# Side-chain swaps in a nanobody against LptA

The starting design was a 121-residue nanobody modelled against the strands and adjoining loops of LptA, a bacterial lipopolysaccharide export protein. Every structure here, and every gain, loss or tie, was computed rather than measured.

Target sequence: MKRNKIIACCWALLTSCCCTTLWALESDADQPITIDSNTATYDDATSTSIYTGNVISIQGTIRVNSDKLVVYFLDGEADKLVFTGNKAKFKQTPSVGAEDVTGEALTGEYYPKKNLLVLIKEATVWQGNGTYSSDYIEYNSKSSVVKAGDNSTDAKRVHVLLKPKQKTPNDTGLKTDSKKNDDTSGKTSDQNLQ

Starting nanobody: EVQLLESGGGEVQPGGSLRLSCAASGFTFRIGRMSWYRQAPGKQREWVSTIKINGSAKYAESVKGRFTISRDNAKNTLYLQMSSLRAEDTAVYYCAARVFDWDTVKLIDYWGQGTLVTVKP

In silico complex, binder last:
């Protein structure tokens, strides 16, 4: 009896380590949601939980800092997280070893089941060497696709900054000419904005 | 742990009345909406009535005007007053509660074991 408990305990530990490794490779949307805030309430009339004051929301590698968070439920699961702040800010590590994707806006809507983050008003996303600014940005947290802009009649224009990659080695003598070299390795990516 | 225990079932003649009770325990936080469901032999479980913590109630069309749902929030007890009972009301009646879990950020439904109501032909 004691030997069986010891064997089961060791087997459970090995299984737990393997499961932890497997979960580290899966989508952020499959991870538990944790929320830390100054206040929290549950409103039965609207079936929402409401959090205020230095709100930190975490699901896997997705972290959001905001002033207020409202969670909406479908079938007992979190379906839509609406965060607001001046500004609300998110961060994600989209894959192992990848650079973090970050962004900010006055309002954000996170749909875990859709792997979708929507940033609304004064929105900016930083991804790799690109900066995307708009009043409306969609970010897919699984595919890492950024879609900026909407088709509303009063939508502001999208602004994109693509920084050239620094490929020039120790060439301080050619700084003037290197500025004119036009970093083609940075420009070969995605010059088709339309 | 959340537990729901129904009572008050039994046999009754057509046109008669029964009052079902559901005692809820194990809630460490607020209890949200509570409901009655029923399942007749060979049929799917069907919704009967729901009451929110503020006392707002809704009823299935088949029971409107005959059944009254109520709750005592201080005792965590749900009631169903059934009147003008018909043979078609014969079923096992289940209590259900929807509870918000702060630790997992989920809405969880809990069910009782049921209490049998038999309306004799």
């Amino acid at each position: 009896m004691k030997r069986n408990k010891i064997i089961a305990c060791c087997w459970a530990l090995l299984t737990s380590c393997c499961c932890t490794t497997l979960w580290a490779l899966e989508s952020d949307a499959d991870q538990p949601i944790t929320i830390d805030s100054n206040t929290a309430t549950y409103d039965d009339a609207t079936s929402t939980s409401i959090y205020t004051g230095n709100v930190i929301s975490i699901q896997g590698t997705i972290r959001v800092n905001s002033d207020k968070l409202v969670v909406y439920f479908l079938d007992g699961e979190a379906d839509k997280l609406v965060f607001t702040g001046n500004k609300a800010k998110f961060k994600q590590t989209p894959s192992v070893g990848a650079e973090d994707v970050t962004g900010e806006a006055l309002t954000g809507e996170y749909y875990p089941k859709k792997n979708l983050l929507v940033l609304i008003k004064e929105a900016t996303v930083w991804q790799g060497n690109g900066t995307y600014s708009s009043d409306y940005i969609e970010y897919n947290s699984k595919s890492s696709v950024v879609k900026a802009g909407d088709n509303s009649t009063d939508a502001k224009r999208v602004h994109v900054l693509l920084k050239p990659k620094q490929k020039t080695p120790n060439d301080t003598g050619l700084k003037t000419d290197s500025k004119k070299n036009d970093d083609t390795s940075g420009k070969t990516s995605d010059q088709n904005l339309q | 742990e959340v537990q729901l225990l129904e009572s008050g079932g039994g046999e009754v003649q057509p046109g008669g009345s029964l009052r079902l009770s559901c005692a809820a325990s194990g809630f460490t936080f607020r209890i949200g909406r509570m409901s009655w469901y029923r399942q007749a032999p060979g049929k799917q479980r069907e919704w009967v009535s729901t009451i929110k913590i503020n006392g707002s109630a809704k009823y299935a069309e088949s029971v409107k005007g005959r059944f009254t749902i109520s709750r005592d929030n201080a005792k965590n007890t749900l009631y169903l007053q059934m009147s003008s009972l018909r043979a078609e009301d014969t079923a096992v009646y289940y209590c259900a509660a929807r509870v918000f879990d702060w630790d997992t950020v989920k809405l969880i439904d809990y069910w009782g074991q049921g209490t049998l109501v038999t309306v004799k032909p």

Numbering runs sequentially along each chain, with no antibody scheme. Most of the contact came from the binder's CDR3, where Phe100, Trp102, Val105 and Leu107 covered a largely hydrophobic patch around target Ile35, Tyr42, Tyr51 and Phe73, and Lys106 paired with target Glu77. In CDR1, Arg33 hydrogen-bonded to target Ser47, and in CDR2, Ile53 rested on target Asp44. Each variant was compared with its parent, the best design up to that point.

## 1. Binder position 53

Given leucine in place of Ile53, the binder was predicted to bind better. Both isomers lay against target Asp44, but Leu53 also hydrogen-bonded to it through its backbone. Moving the side-chain branch may have helped the loop settle in this particular setting. This variant became the parent.

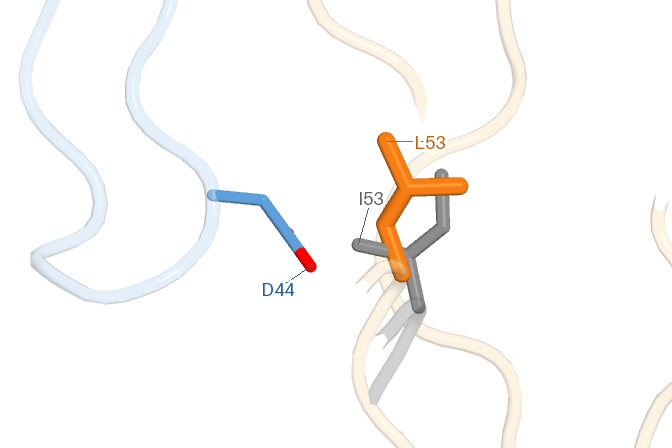
Leucine in place of Ile53 beside target Asp44, with the old side chain gray, the new one orange and the target blue. Each close-up shows one of several predicted models, with close polar atoms joined by dashes; the text goes by what most predictions agree on, which may be fewer bonds.

## 2. Binder positions 102 and 104

With leucine in place of Trp102 and valine in place of Thr104, the variant seemed in the model to bind far less strongly than the parent. Trp102 had covered target Ala40, Thr41, Tyr42 and Tyr51, while Thr104 only grazed target Ile33. The variant could not be placed reliably. Losing the broad indole ring is the likelier cause, although the swaps were not separated.

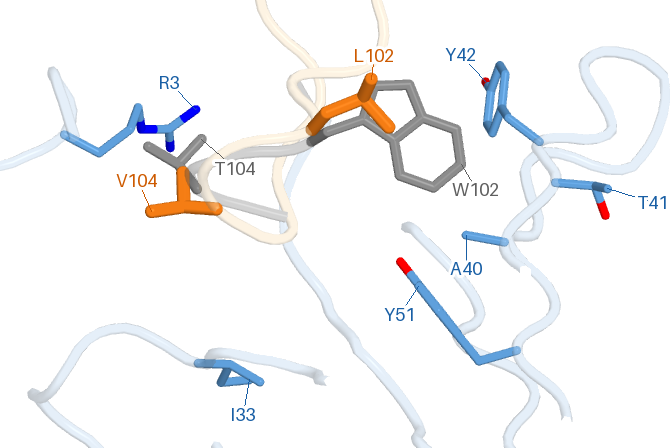
Leucine in place of Trp102 and valine in place of Thr104, near target Ile33, Tyr42 and Tyr51.

## 3. Binder position 52

Carrying leucine in place of Lys52, the binder improved on the parent in predicted binding. The lysine had hydrogen-bonded to the backbone of target Ala45, whereas leucine merely brushed target Asp44. Binder Arg33 also lost a backbone hydrogen bond to that aspartate, so the contacts do not explain the gain. Leu52 was carried forward with Leu53.

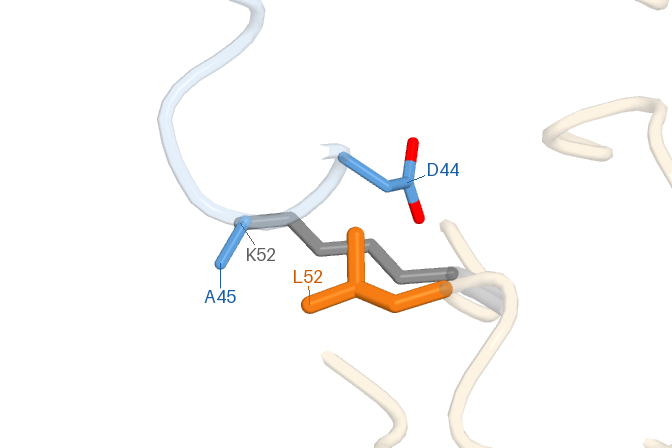
Leucine in place of Lys52, beside target Asp44 and Ala45.

## 4. Binder position 100

Tryptophan in place of Phe100 was expected to weaken binding severely. The phenyl ring had fitted against target Tyr42, Ser49 and Phe73, and with tryptophan no dependable arrangement emerged. Both side chains are aromatic, which suggests that the indole's size or shape was the problem.

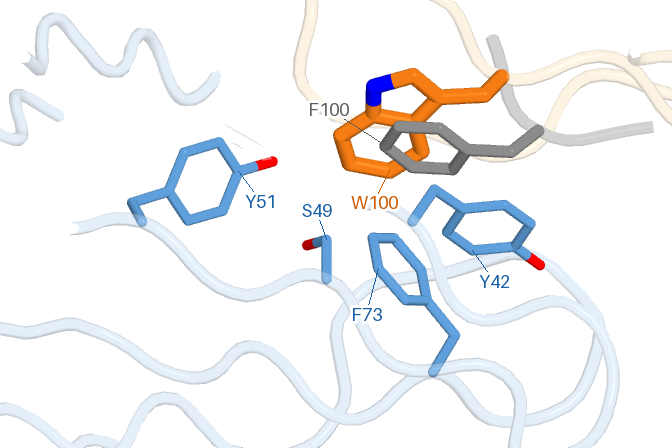
Tryptophan in place of Phe100, among target Tyr42, Ser49, Tyr51 and Phe73.

## 5. Binder position 53

The form with tyrosine in place of Leu53 performed worse against LptA than the parent in the prediction. Tyrosine preserved the packing and backbone hydrogen bond to target Asp44, and binder Leu52 gained packing on the same residue. Nothing in these contacts accounts for the drop. Leu53 stayed.

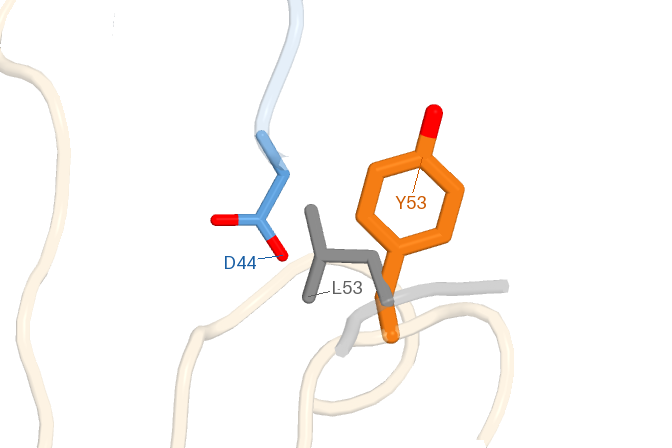
Tyrosine in place of Leu53, next to target Asp44.

## 6. Binder positions 100 and 107

Given tyrosine in place of Phe100 and threonine in place of Leu107, the binder was predicted to bind far worse. Both original residues had pressed against target Tyr42 and Phe73, and Leu107 shared a main-chain hydrogen bond with target Gly76. The variant's placement was uncertain. Each swap brought a hydroxyl to a greasy contact, so either might have been responsible.

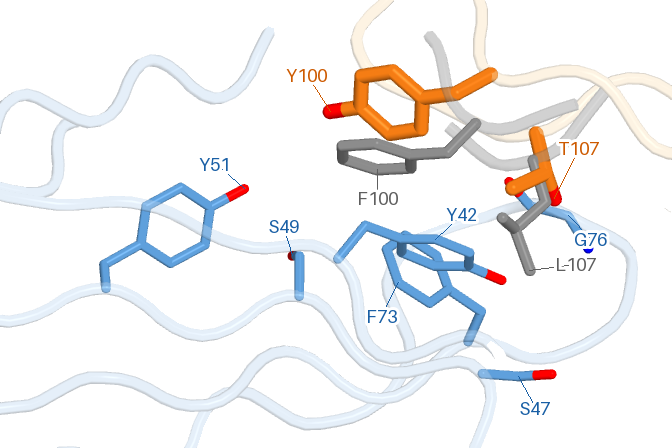
Tyrosine in place of Phe100 and threonine in place of Leu107, laid onto the parent's pose near target Tyr42, Phe73 and Gly76.

## 7. Binder positions 52 and 105

With glutamine in place of Leu52 and phenylalanine in place of Val105, modelled binding appeared much weaker than the parent's. Leu52 had only skimmed target Asp44, but Val105 had nestled against target Ile35 and Phe73. No trustworthy complex resulted. Crowding by the larger ring is plausible, though the glutamine may share the blame.

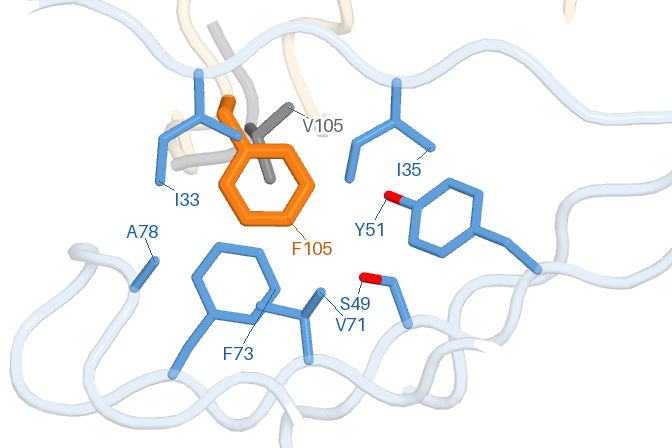
Phenylalanine in place of Val105, near target Ile33, Ile35 and Phe73.

## 8. Binder position 106

Carrying tryptophan in place of Lys106, the binder was badly impaired in computed binding relative to the parent. Lysine had lain along target Glu77 and formed a salt bridge with it. The variant had no clear binding position, perhaps because a bulky, neutral ring cannot stand in for a flexible chain with a charged tip.

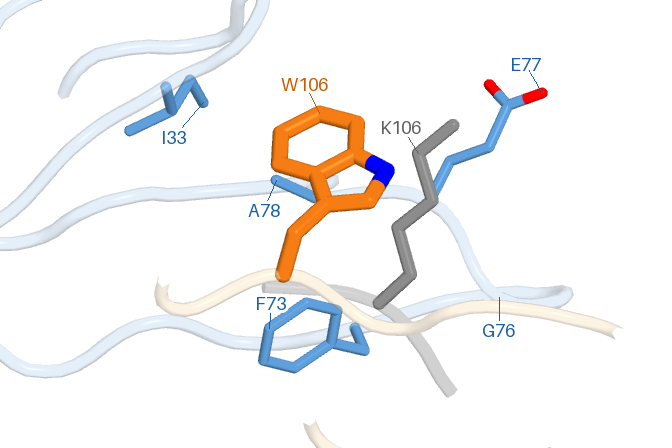
Tryptophan in place of Lys106, near target Phe73, Gly76 and Glu77.

## 9. Binder positions 33 and 100

Serine in place of Arg33, together with valine in place of Phe100, was expected to weaken binding greatly. Ser33 made a backbone hydrogen bond to target Asp44, but lacked arginine's salt bridge to that residue and its hydrogen bond to target Ser47. Val100 still met target Tyr42 but no longer reached Ser49 or Phe73.

Elsewhere, binder Leu53 lost its packing on target Asp44, while binder Leu52, Trp102 and Val105 picked up target Ala45, Ser49 and Ile33, respectively. Those additions apparently could not make up for shortening both side chains.

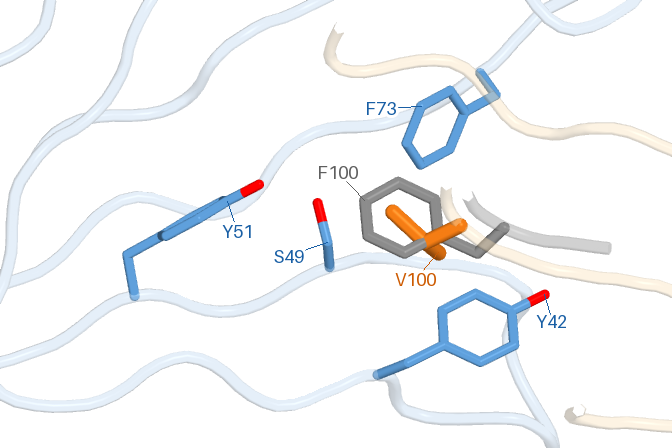
Valine in place of Phe100, among target Tyr42, Ser49, Tyr51 and Phe73.

## 10. Binder positions 104 and 107

The form with methionine in place of Thr104 and tyrosine in place of Leu107 performed far worse than the parent in the model. Thr104 had hardly met target Ile33, whereas Leu107 had sat against target Tyr42, Phe73 and Gly76. The variant found no convincing fit. Leucine's closer involvement makes its replacement the stronger suspect.

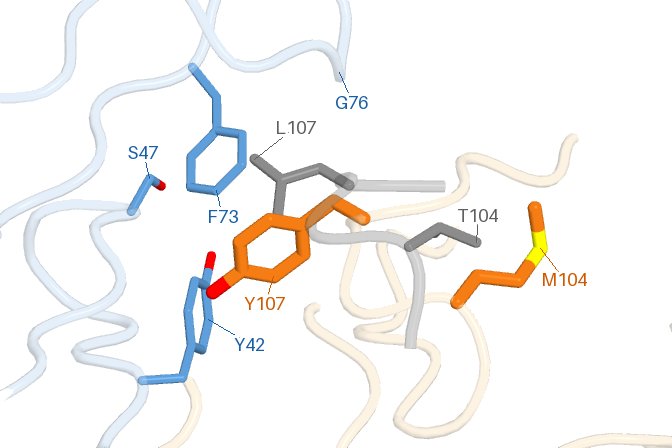
Tyrosine in place of Leu107 and methionine in place of Thr104, laid onto the parent's pose near target Tyr42, Phe73 and Gly76.

## 11. Binder position 107

Given only histidine in place of Leu107, the binder was predicted to bind much worse, and its position on LptA became uncertain. Histidine could in principle keep the main-chain hydrogen bond to target Gly76. The trouble more probably lay in setting a flat, polar ring where leucine had made hydrophobic contact with target Tyr42 and Phe73.

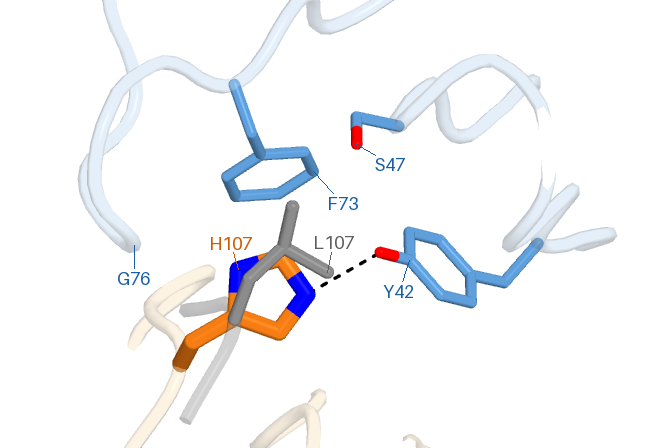
Histidine in place of Leu107, beside target Tyr42, Ser47, Phe73 and Gly76.

## 12. Binder positions 33 and 53

With lysine in place of Arg33 and isoleucine in place of Leu53, the variant seemed in the prediction to bind more strongly than the parent. Lys33 kept the hydrogen bonds to target Ser47 and the backbone of target Asp44. It gave up the salt bridge, but packed against the aspartate and bonded to it through its own backbone. Ile53, the starting residue, held the same contacts as leucine.

Nearby, binder Leu52 settled onto target Asp44 and Ala45, and binder Arg98 gained a hydrogen bond to target Ser47. A closer fit around this target loop may explain the gain, though neither swap can be credited alone. Both entered the new parent.

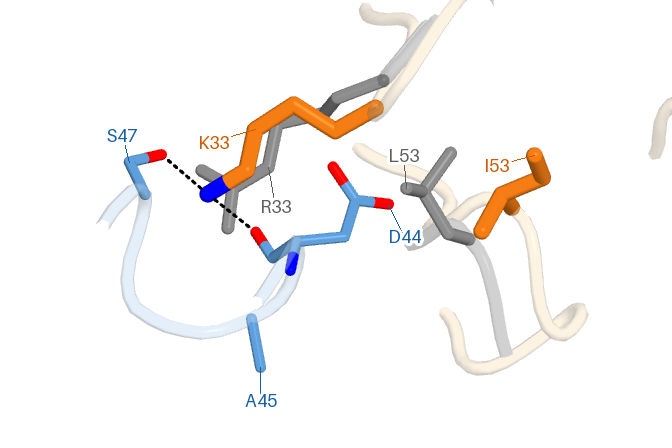
Lysine in place of Arg33 and isoleucine in place of Leu53, with the old binder laid onto the new pose by target Asp44, Ala45 and Ser47.

## 13. Binder position 102

Carrying threonine in place of Trp102, the binder fell far below the parent in predicted binding and could not be positioned with confidence. A small, polar side chain presumably could not span the surface that the indole had covered, from target Ala40 through Tyr42 and across to Tyr51.

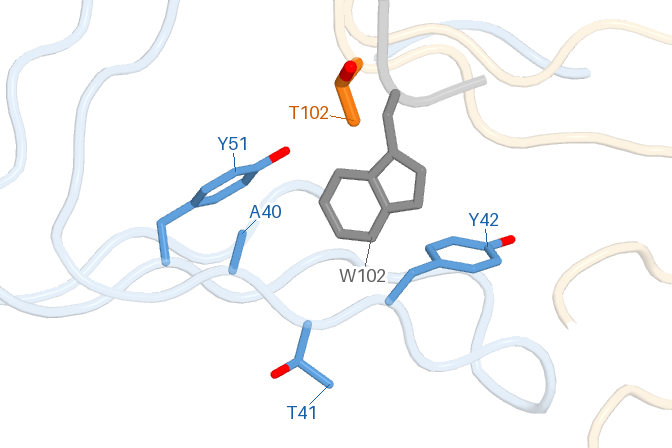
Threonine in place of Trp102, by target Ala40, Thr41, Tyr42 and Tyr51.

## 14. Binder position 106

Tyrosine in place of Lys106 was expected to weaken binding sharply. The swap removed the charge that had paired with target Glu77, and no reliable complex was obtained. Tyrosine can donate a hydrogen bond, but like tryptophan it appeared to be a poor substitute for a flexible cation.

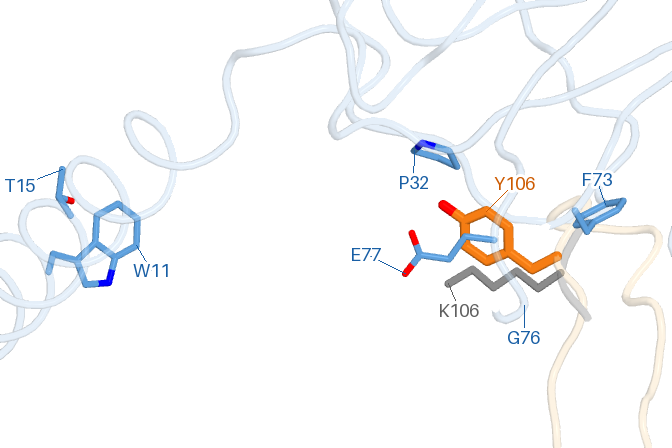
Tyrosine in place of Lys106, near target Phe73, Gly76 and Glu77.

## 15. Binder position 102

The form with glycine in place of Trp102 performed far worse than the parent in the calculation, with no well-defined binding arrangement. Glycine removed the whole side chain that had lain on target Ala40, Thr41, Tyr42 and Tyr51, and may also have loosened CDR3. Together with the threonine result, this pointed to the tryptophan as an anchor.

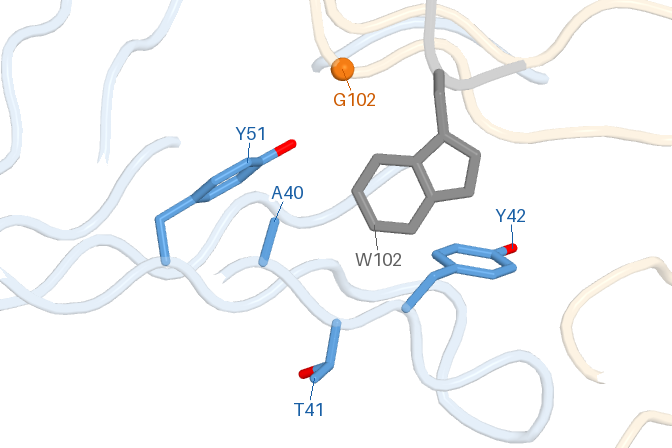
Glycine in place of Trp102, by target Ala40, Thr41, Tyr42 and Tyr51.

## 16. Binder position 100

Given methionine in place of Phe100, the binder was predicted to bind worse. Methionine still reached target Tyr42, Ser49 and Phe73, but the binder shifted. Its Trp102 gained contact with target Ser49, while its Lys33 lost hydrogen bonds to target Ser47 and the Asp44 backbone. A flexible hydrophobic chain seemed able to fill the site, at the cost of alignment elsewhere.

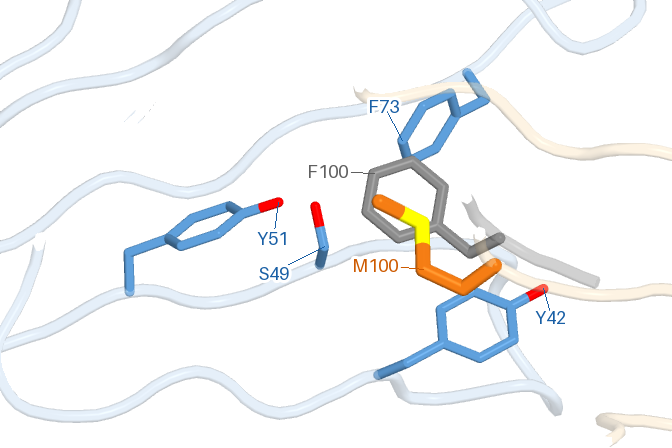
Methionine in place of Phe100, with the old binder laid onto the new pose near target Tyr42, Ser49 and Phe73.

## 17. Binder positions 52 and 100

With isoleucine in place of Leu52 and arginine in place of Phe100, computed binding looked far weaker than the parent's. Leu52 had rested on target Asp44 and Ala45, and Phe100 on target Tyr42, Ser49 and Phe73. The variant's contacts were too uncertain to read. Burying a charge at position 100 seems the likelier penalty, but the isoleucine was not tested alone.

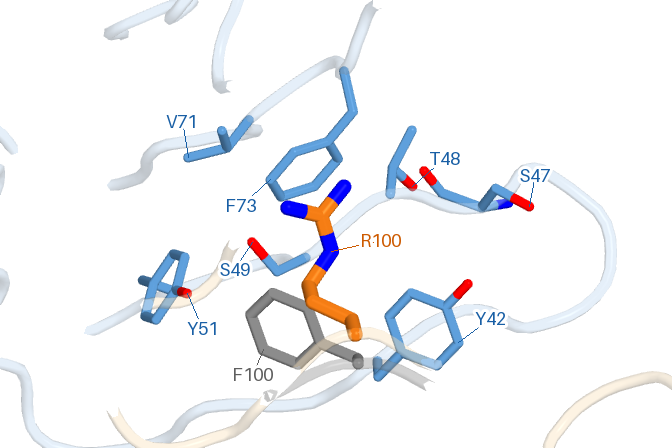
Arginine in place of Phe100, laid onto the parent's pose near target Tyr42, Ser49 and Phe73.

## 18. Binder position 106

Carrying arginine in place of Lys106, the binder was essentially level with the parent in predicted binding. Arginine only brushed target Phe73, Gly76 and Glu77, without lysine's salt bridge. That bridge therefore looked dispensable, and a flexible, positive side chain near the glutamate may be enough. The parent kept Lys106.

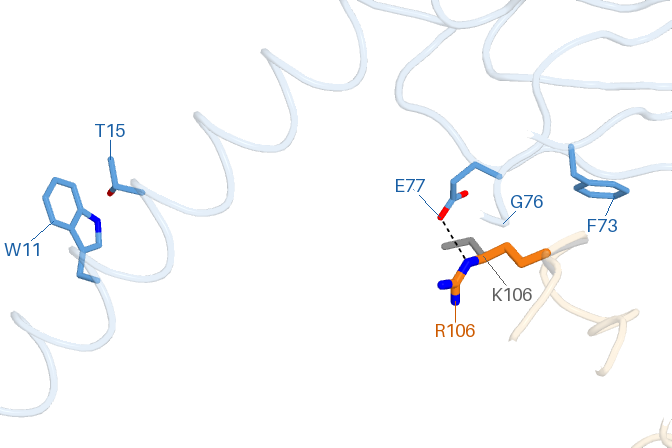
Arginine in place of Lys106, near target Phe73, Gly76 and Glu77.

## The best design and what LptA favors

Variant 12 was the best overall, with a confidently modelled interface and far better predicted binding than the start. Because position 53 had returned to isoleucine, it differed only by lysine in place of Arg33 and leucine in place of Lys52.

Final nanobody: EVQLLESGGGEVQPGGSLRLSCAASGFTFRIGKMSWYRQAPGKQREWVSTILINGSAKYAESVKGRFTISRDNAKNTLYLQMSSLRAEDTAVYYCAARVFDWDTVKLIDYWGQGTLVTVKP

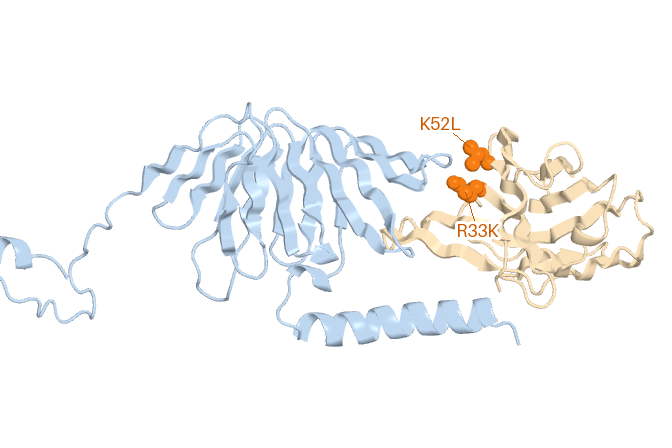
The final complex, with LptA pale blue, the binder pale orange and the side chains that differ from the start as orange spheres.

The predictions favor a closely fitted hydrophobic CDR3 over target Tyr42 and Phe73, with phenylalanine at binder position 100, tryptophan at 102 and leucine at 107. A compact valine at 105 also looks worth keeping, though it was only changed in a pair. Binder position 106 is best served by lysine or arginine near target Glu77. Around target Asp44, Ala45 and Ser47, where the gains arose, the favored binder combination is Lys33, Leu52 and Ile53, supported by a hydrogen bond from Arg98.

On the binder, the predictions argue against shrinking Trp102, exchanging Phe100 for a larger ring or a nonaromatic chain, putting a polar residue at 107, and placing aromatic rings at 53 or 106.